Designing a minibinder for a dATP/dGTP diphosphohydrolase N-terminal domain protein

The surface this binder covers is mostly helical, with methionine, valine, leucine, alanine and glycine lying among polar and charged residues. It belongs to a dATP/dGTP diphosphohydrolase N-terminal domain-containing protein from a candidate division WWE3 bacterium, and the sequence used may be a single domain. The binder is a 92-residue minibinder with three helices.

Target sequence: MTLDDVLALKERHAETWRDQPESYWCARLMQEVGELASALVGDHEHSSDWELAQIASIALNWLELRGDIREVREAKAEDDPR

Starting binder: MSAFLKKFARDFILLGLVIYAILRILARLGGTEDPEFREFVRRSYGTVSDMVRSMDRFARTGDPRDEERIRRSAGELEESSRRLLRRVERRR

The predicted pose of the binder on its target:
């Protein structure tokens, strides 16, 4: 599993879950955290690289969304000073 | 307890502490008006904290009671996540 693979997953999720709210991304992240924990205790010899890559890709999209929300809020306030 | 499990348990604990801190900050900042999301965040950081502690004990002792606690907490997190996803999902 490479950084390029994580970034490819990030782009796929960004398209698949386009326009979803912050709460959706948070819930997807927590879902993967639960799946990672279950995999670790249920398969002592299994690699969890996939679950970690999913977590990273979702976190990157969530972080990007938070930055976009902040930028839109600032631009809206500037355009409508009332 | 295999060396593989001990290594990944440590990585999960470190990740869990980061997630716990993020969720705790979100719960305190109140950056959303959705009360279901706020409650989900509050419950999630409690559940993640419990999973981190249980994983730490399981990695050290192999106690099957801690394995069961981890599975139960993971199931609760997955189920609450699924409920929130259905609630907040925007249809195109």
């Amino acid at each position: 599993m490479t950084l390029d693979d994580v970034l490819a997953l990030k782009e796929r999720h960004a398209e698949t879950w386009r326009d979803q709210p912050e709460s959706y991304w948070c819930a997807r992240l927590m879902q993967e955290v639960g799946e990672l924990a279950s995999a670790l205790v249920g398969d002592h010899e299994h690699s969890s690289d996939w679950e970690l890559a999913q977590i990273a890709s979702i976190a990157l999209n969530w972080l990007e969304l938070r930055g976009d929300i902040r930028e839109v809020r600032e631009a809206k306030a500037e355009d409508d000073p009332r | 307890m295999s060396a593989f499990l001990k290594k990944f348990a440590r990585d999960f604990i470190l990740l869990g502490l980061v997630i716990y801190a993020i969720l705790r900050i979100l719960a305190r900042l109140g950056g959303t008006e959705d009360p279901e999301f706020r409650e989900f965040v509050r419950r999630s950081y409690g559940t993640v904290s419990d999973m981190v502690r249980s994983m730490d004990r399981f990695a050290r002792t192999g106690d099957p009671r801690d394995e069961e606690r981890i599975r139960r907490s993971a199931g609760e997190l997955e189920e609450s996540s699924r409920r929130l996803l259905r609630r907040v999902e925007r249809r195109r």

All structures and effects on binding here are computed, not measured, and may be mistaken. Each step mutates the binder and is compared with the parent, meaning the best design up to that point.

1. What does Leu84→Tyr/Glu89→Ala do in helix 3? The pair is predicted to weaken binding, so the starting design remains the parent. Tyr84 keeps the leucine's contact with target Ala27 and adds a hydrogen bond to target Ser23, but Ala89 only grazes target Tyr24, against which the glutamate rests. Binder Phe40 and Phe58 also lose target Cys26 and Val41, respectively. The losses may outweigh the new bond, though neither mutation is tested alone.

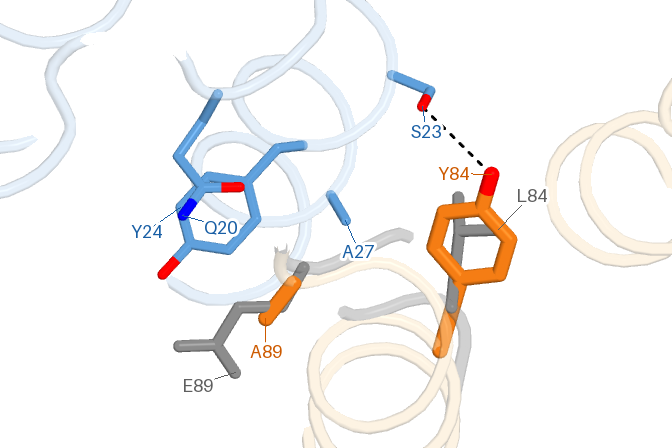
Leu84→Tyr/Glu89→Ala, with old side chains in gray, new ones in orange, and target Gln20, Ser23, Tyr24 and Ala27 in blue. In every panel, a dashed line is a polar contact in that particular model; the discussion ignores those that don't recur across predictions.

2. How does Asp63→Arg, in a binder loop, fare? It is predicted to be tolerated, with no real gain, and the parent stays. Neither side chain makes lasting contact with the target, which probably explains why reversing the charge matters so little.

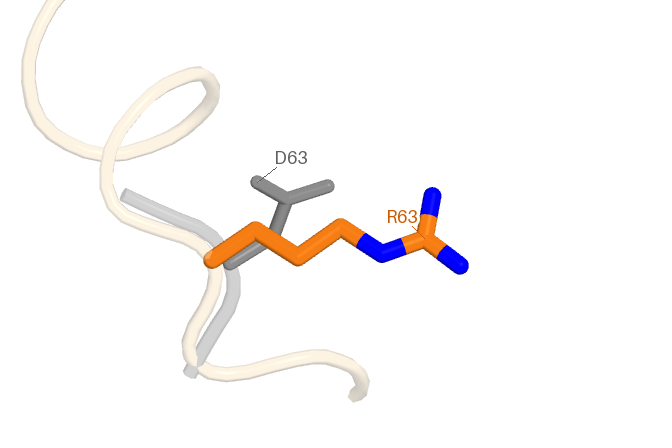
Asp63→Arg, with no target residue near enough to draw.

3. What follows from Phe12→Leu in helix 1? By the model, this variant is less likely to bind, and it is set aside. The phenylalanine lies against target Leu36, Ala37 and Leu40, whereas the leucine holds none of them consistently. Binder Phe58 also loses target Val41. Hydrophobic character alone seems insufficient here, and the patch apparently needs the reach and breadth of the ring.

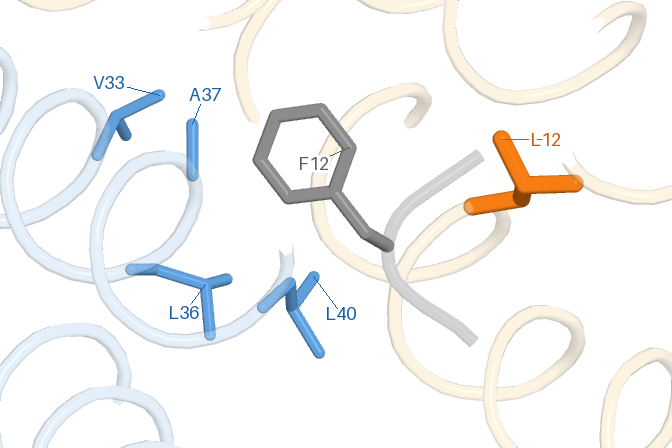
Phe12→Leu beside target Val33, Leu36, Ala37 and Leu40.

4. What is the effect of Arg10→Gly/Arg28→Phe, both in binder helix 1? This step is predicted to be advantageous and gives the new parent. Neither position engages the target before or after, although binder Ser2 gains a hydrogen bond to target Asp43. Removing two positive charges might alter how the helix sits, but the contacts offer no direct explanation and cannot separate the mutations.

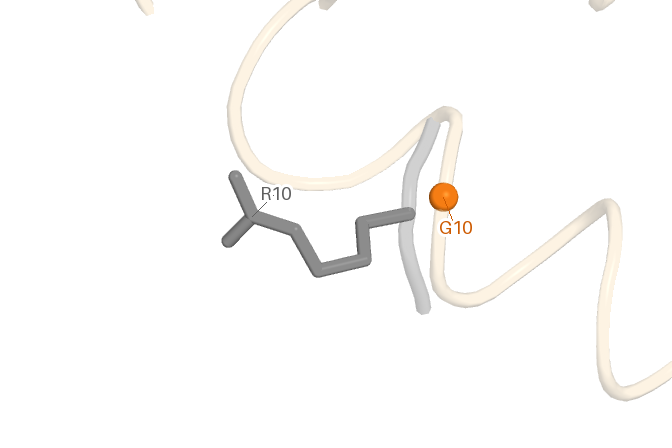
Arg10→Gly, with no target residue within drawing range.

5. Does Leu85→Ile in helix 3 change anything? It is predicted to strengthen binding and is carried forward. Both isomers touch target Tyr24, Ala27 and Arg28. Relative to the parent, binder Leu77 picks up target Val33, and binder Glu78 meets target Gly34 and hydrogen-bonds to the backbone of target Glu35. Meanwhile binder Val88 leaves target Ser23, and binder Arg90 loses its hydrogen bonds to target Asp19 and Gln20. Isoleucine branches closer to the backbone and may seat the helix differently.

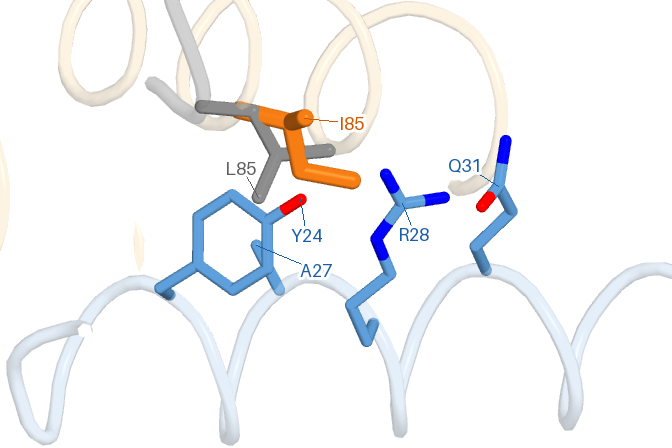
Leu85→Ile with target Tyr24, Ala27, Arg28 and Gln31.

6. What happens with Ser44→Ala/Glu67→Asp? The pair is predicted to be severely damaging, and the parent is kept. In the parent, Ser44 of helix 2 touches target Met30, and Glu67 of helix 3 touches target Val41. The mutations remove a hydroxyl and shorten an acidic side chain. The variant cannot be placed reliably on the target, so there are no new contacts to show which change matters.

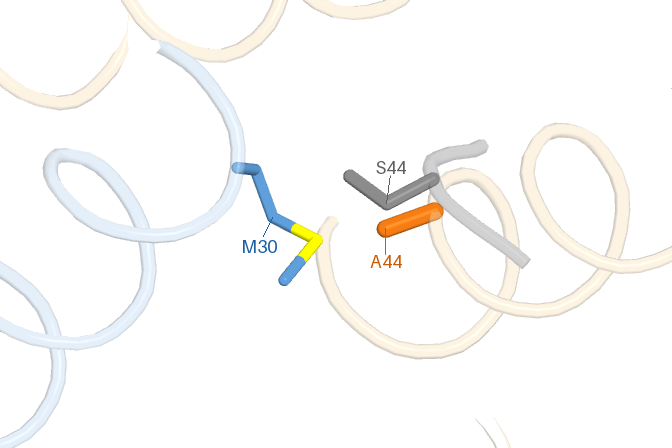
Ser44→Ala next to target Met30.

7. How does the binder respond to Ile22→Ala/Glu78→Ile? It becomes more likely to bind, by the model, and both mutations join the parent. In helix 3, Glu78 hydrogen-bonds to the backbone of target Glu35 but also brings like charges together. Ile78 gives up that bond while still covering target Gly34 and Glu35. In helix 1, Ala22 loses a faint contact with target Trp62, and binder Met55 and Glu67 let go of target Val41. Relief of repulsion is a plausible reason for the gain, but neither mutation is isolated.

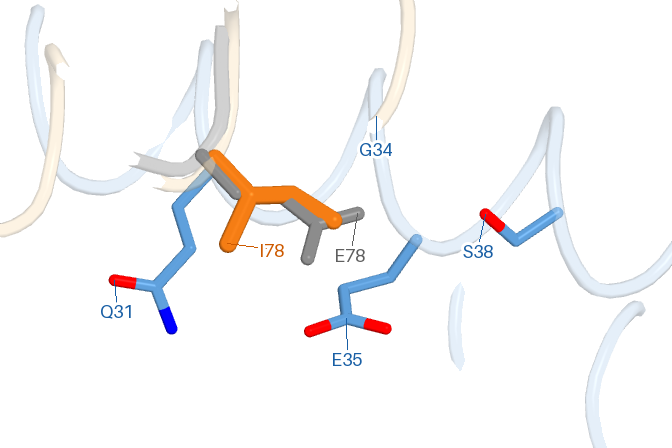
Glu78→Ile with target Gln31, Gly34, Glu35 and Ser38.

8. What comes of Ile13→Pro/Ser49→Pro, in helices 1 and 2? They are predicted to weaken binding greatly and are dropped. Neither site has a persistent target contact in either design. Elsewhere, binder Ser2 and Phe4 lose target Asp43, and Phe4 also loses target Leu40, while binder Met55 and Glu67 gain contacts. Proline lacks the backbone hydrogen that helical bonding needs, so distorted helices are a likely cause.

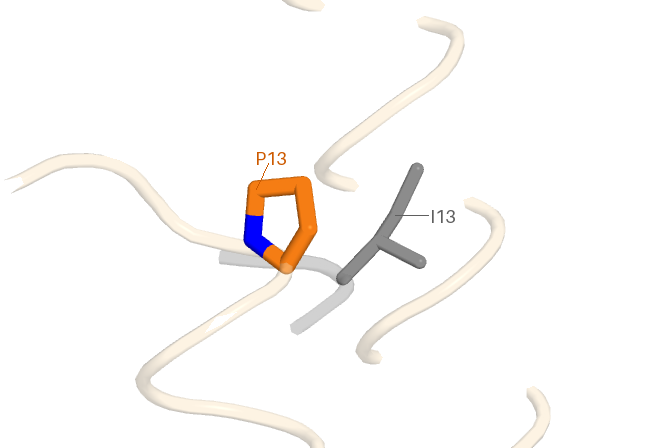
Ile13→Pro, with no target residue close enough to appear.

9. Where does Lys6→Arg/Arg24→Pro in helix 1 leave the binder? It is far less likely to bind, by the model, so the parent stands. Both positions stay out of the interface, yet binder Ser2 and Phe4 lose the same contacts as in step 8, while binder Met55 gains target Ala37. A proline within the helix is more suspect than the conservative change at position 6, though this is an inference.

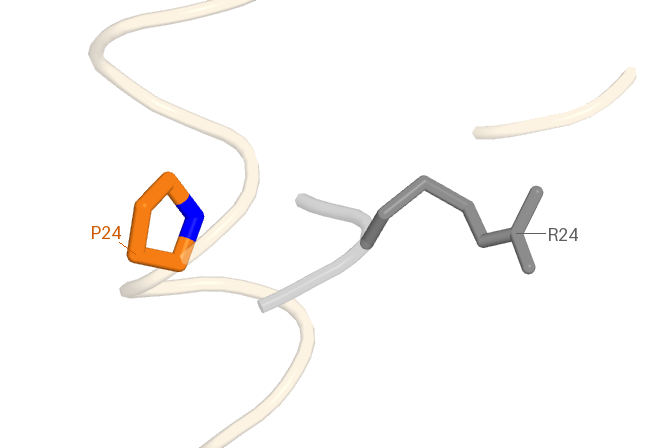
Arg24→Pro, with the old binder overlaid on the new pose and no target residue near enough to draw.

10. What about Ile25→Leu/Arg60→Ala, in helices 1 and 2? This step is predicted to be highly damaging and is not kept. Ile25 has no regular target partner, and Leu25 merely brushes target Arg66. Position 60 has none in either form. Binder Ser2, Leu5 and Phe40 lose target Asp43, Leu40 and Cys26, respectively, while binder Met55 and Ser81 gain contacts. These scattered shifts do not readily explain so large an effect.

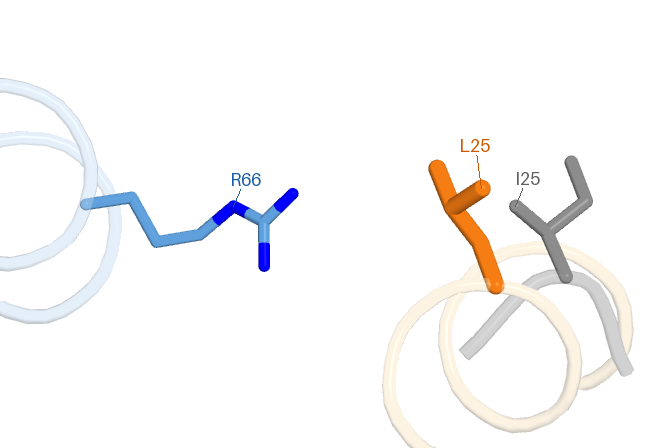
Ile25→Leu near target Arg66.

11. What does Lys7→Leu do on its own in helix 1? It is predicted to weaken binding sharply, leaving the parent in place. The lysine has no stable contact with the target, and the variant yields no trustworthy bound arrangement, so contacts cannot explain the result. A charged residue here may help the binder keep its fold or orientation.

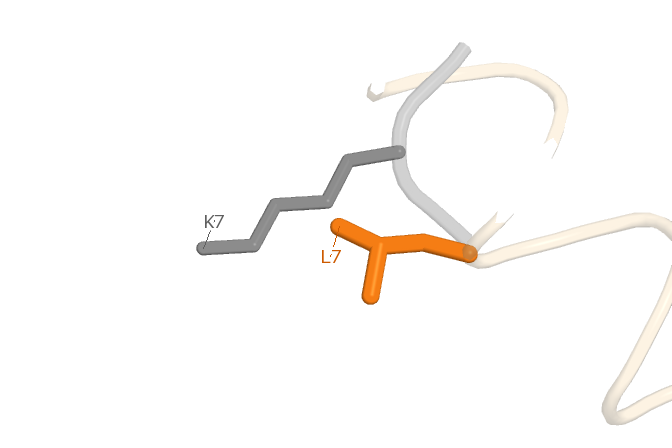
Lys7→Leu, with the variant overlaid on the earlier design's pose and no target residue in drawing range.

12. How does Phe8→Gln/Arg92→Tyr compare with the parent? It is about equally likely to bind, by the model, and is not adopted. In helix 1, Phe8 only skims target Leu40, whereas Gln8 rests against it and hydrogen-bonds to target Ser48. At the binder's end, Tyr92 grazes target Asp19, where the arginine holds nothing. Binder Arg90 regains its bonds to target Asp19 and Gln20, but binder Ser2 and Phe4 lose target Asp43. Gains and losses may roughly cancel.

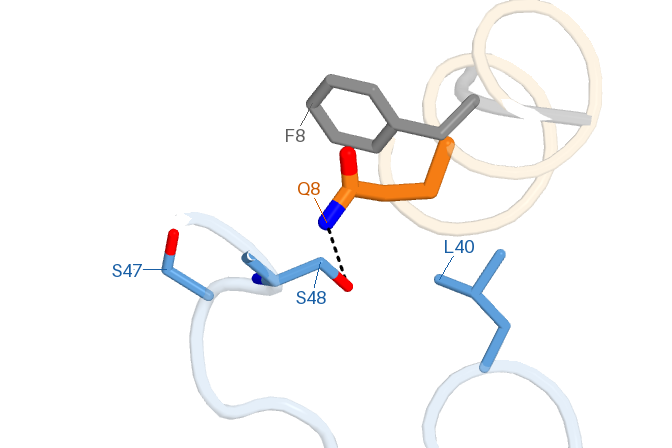
Phe8→Gln with target Leu40, Ser47 and Ser48.

13. What results from Met55→Phe/Ile85→Leu? The combination is predicted to be damaging, and the parent is retained. In helix 2, Phe55 keeps the methionine's contact with target Leu40 and adds target Ala37 and Val41. Leu85 has the same partners as Ile85, but binder Glu89 loses its hydrogen bond to target Tyr24 and its salt bridge to target Arg28, while the binder Val88 and Arg90 contacts lost in step 5 return. That step favors isoleucine, so the reversal probably contributes. The phenylalanine's own effect is unknown.

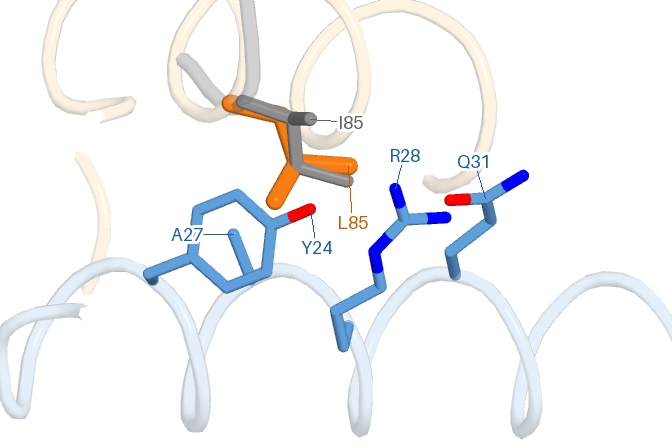
Ile85→Leu beside target Tyr24, Ala27, Arg28 and Gln31.

14. How do the helix 2 mutations Ser44→Gln/Met51→Gln turn out? By the model, they make binding much less likely, and both are discarded. Gln44 still touches target Met30. Met51 lightly contacts target Val33 and Ala37, whereas Gln51 settles against Ala37 alone. Among other shifts, binder Ile19 loses target Val33 and binder Leu77 loses target Met30. Polar amides may be costly to bury against this nonpolar stretch, and the larger residue at 44 may crowd its neighbors.

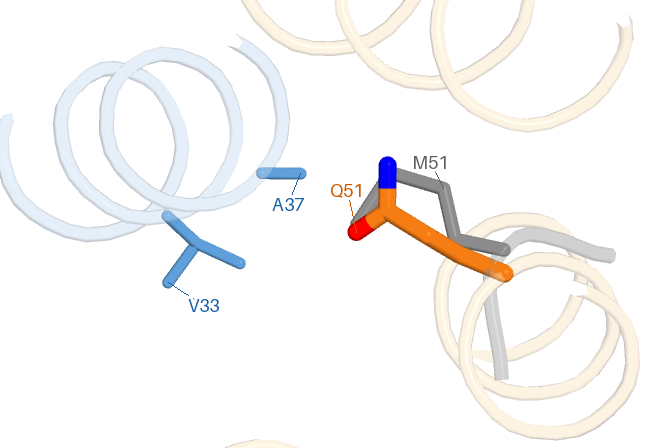
Met51→Gln with target Val33 and Ala37.

15. What is expected of Ile19→Asp/Ile85→Val? The pair is predicted to weaken binding drastically, so the parent continues. Ile19 in helix 1 lies against target Met30 and Val33, and Ile85 in helix 3 against target Tyor Tyr24, Ala27 and Arg28. No dependable complex emerges for the variant. Burying a charge against methionine and valine is the likelier problem, although the shorter valine at binder position 85 may add to it.

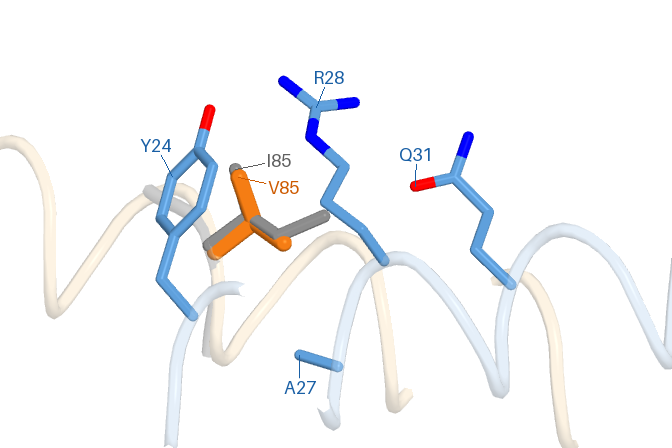
Ile85→Val with target Tyr24, Ala27, Arg28 and Gln31.

16. Does Tyr20→Ala in helix 1 make a difference? It is predicted to be tolerated without benefit, and the parent is unchanged. Neither residue holds on to the target, and the only addition is a contact between binder Phe4 and target Ser48. The ring appears dispensable, even though its neighbor Ile19 is in the interface.

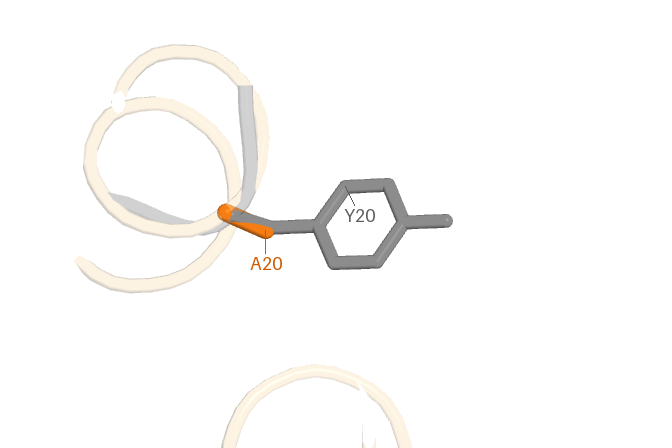
Tyr20→Ala, with no target residue close enough to show.

17. What does Arg92→Lys do at the binder's C-terminus? It is predicted neither to strengthen nor to weaken binding appreciably, and the parent stays. The arginine has no settled partner, and the lysine makes only glancing contact with target Asp19 and Gln20. Keeping the same charge on a probably mobile end would be expected to change little.

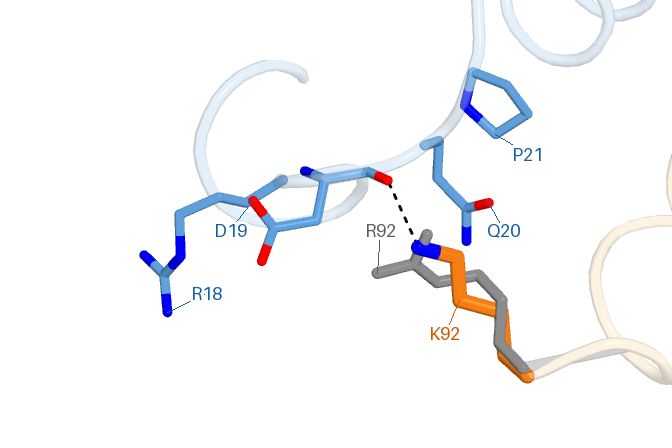
Arg92→Lys near target Arg18, Asp19, Gln20 and Pro21.

The best design overall is the one from step 7, carrying Arg10→Gly/Ile22→Ala/Arg28→Phe/Glu78→Ile/Leu85→Ile. By the model, it is far more likely to bind than the starting design, and its interface is predicted with confidence.

Final binder: MSAFLKKFAGDFILLGLVIYAALRILAFLGGTEDPEFREFVRRSYGTVSDMVRSMDRFARTGDPRDEERIRRSAGELIESSRRLIRRVERRR

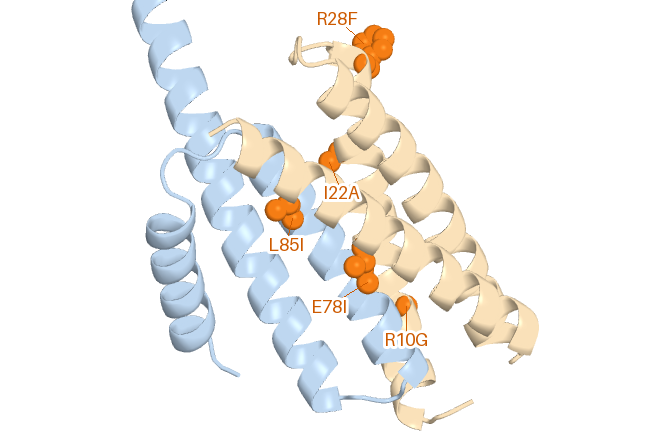
The whole final complex, with the target in pale blue, the binder in pale orange and side chains that differ from the start as orange spheres.

The predictions favor a largely hydrophobic binder face over target Met30, Val33, Ala37 and Leu40. Binder Phe12, Ile19, Leu23, Phe40, Met55 and Leu77 supply it, with Phe4 and Phe37 extending it at either end. Position 12 does better with an aromatic ring than with leucine. Serine remains the safest choice at binder position 44, though its replacements are tested only in pairs.

Along helix 3, the predictions favor isoleucine over leucine at 85, against target Tyr24, Ala27 and Arg28. They are also consistent with a nonpolar residue at 78 and with complementary charges nearby, as binder Arg82 pairs with target Glu35 and binder Glu89 with target Arg28.

The changes to avoid, inferred mostly from paired mutations, are prolines within helices, new charges or amides against the nonpolar patch, and an acid beside target Glu35. Positions outside the interface also need care: binder Asp63 and Tyr20 accept the mutations tried, but replacing binder Lys7 with leucine is predicted to be severely damaging.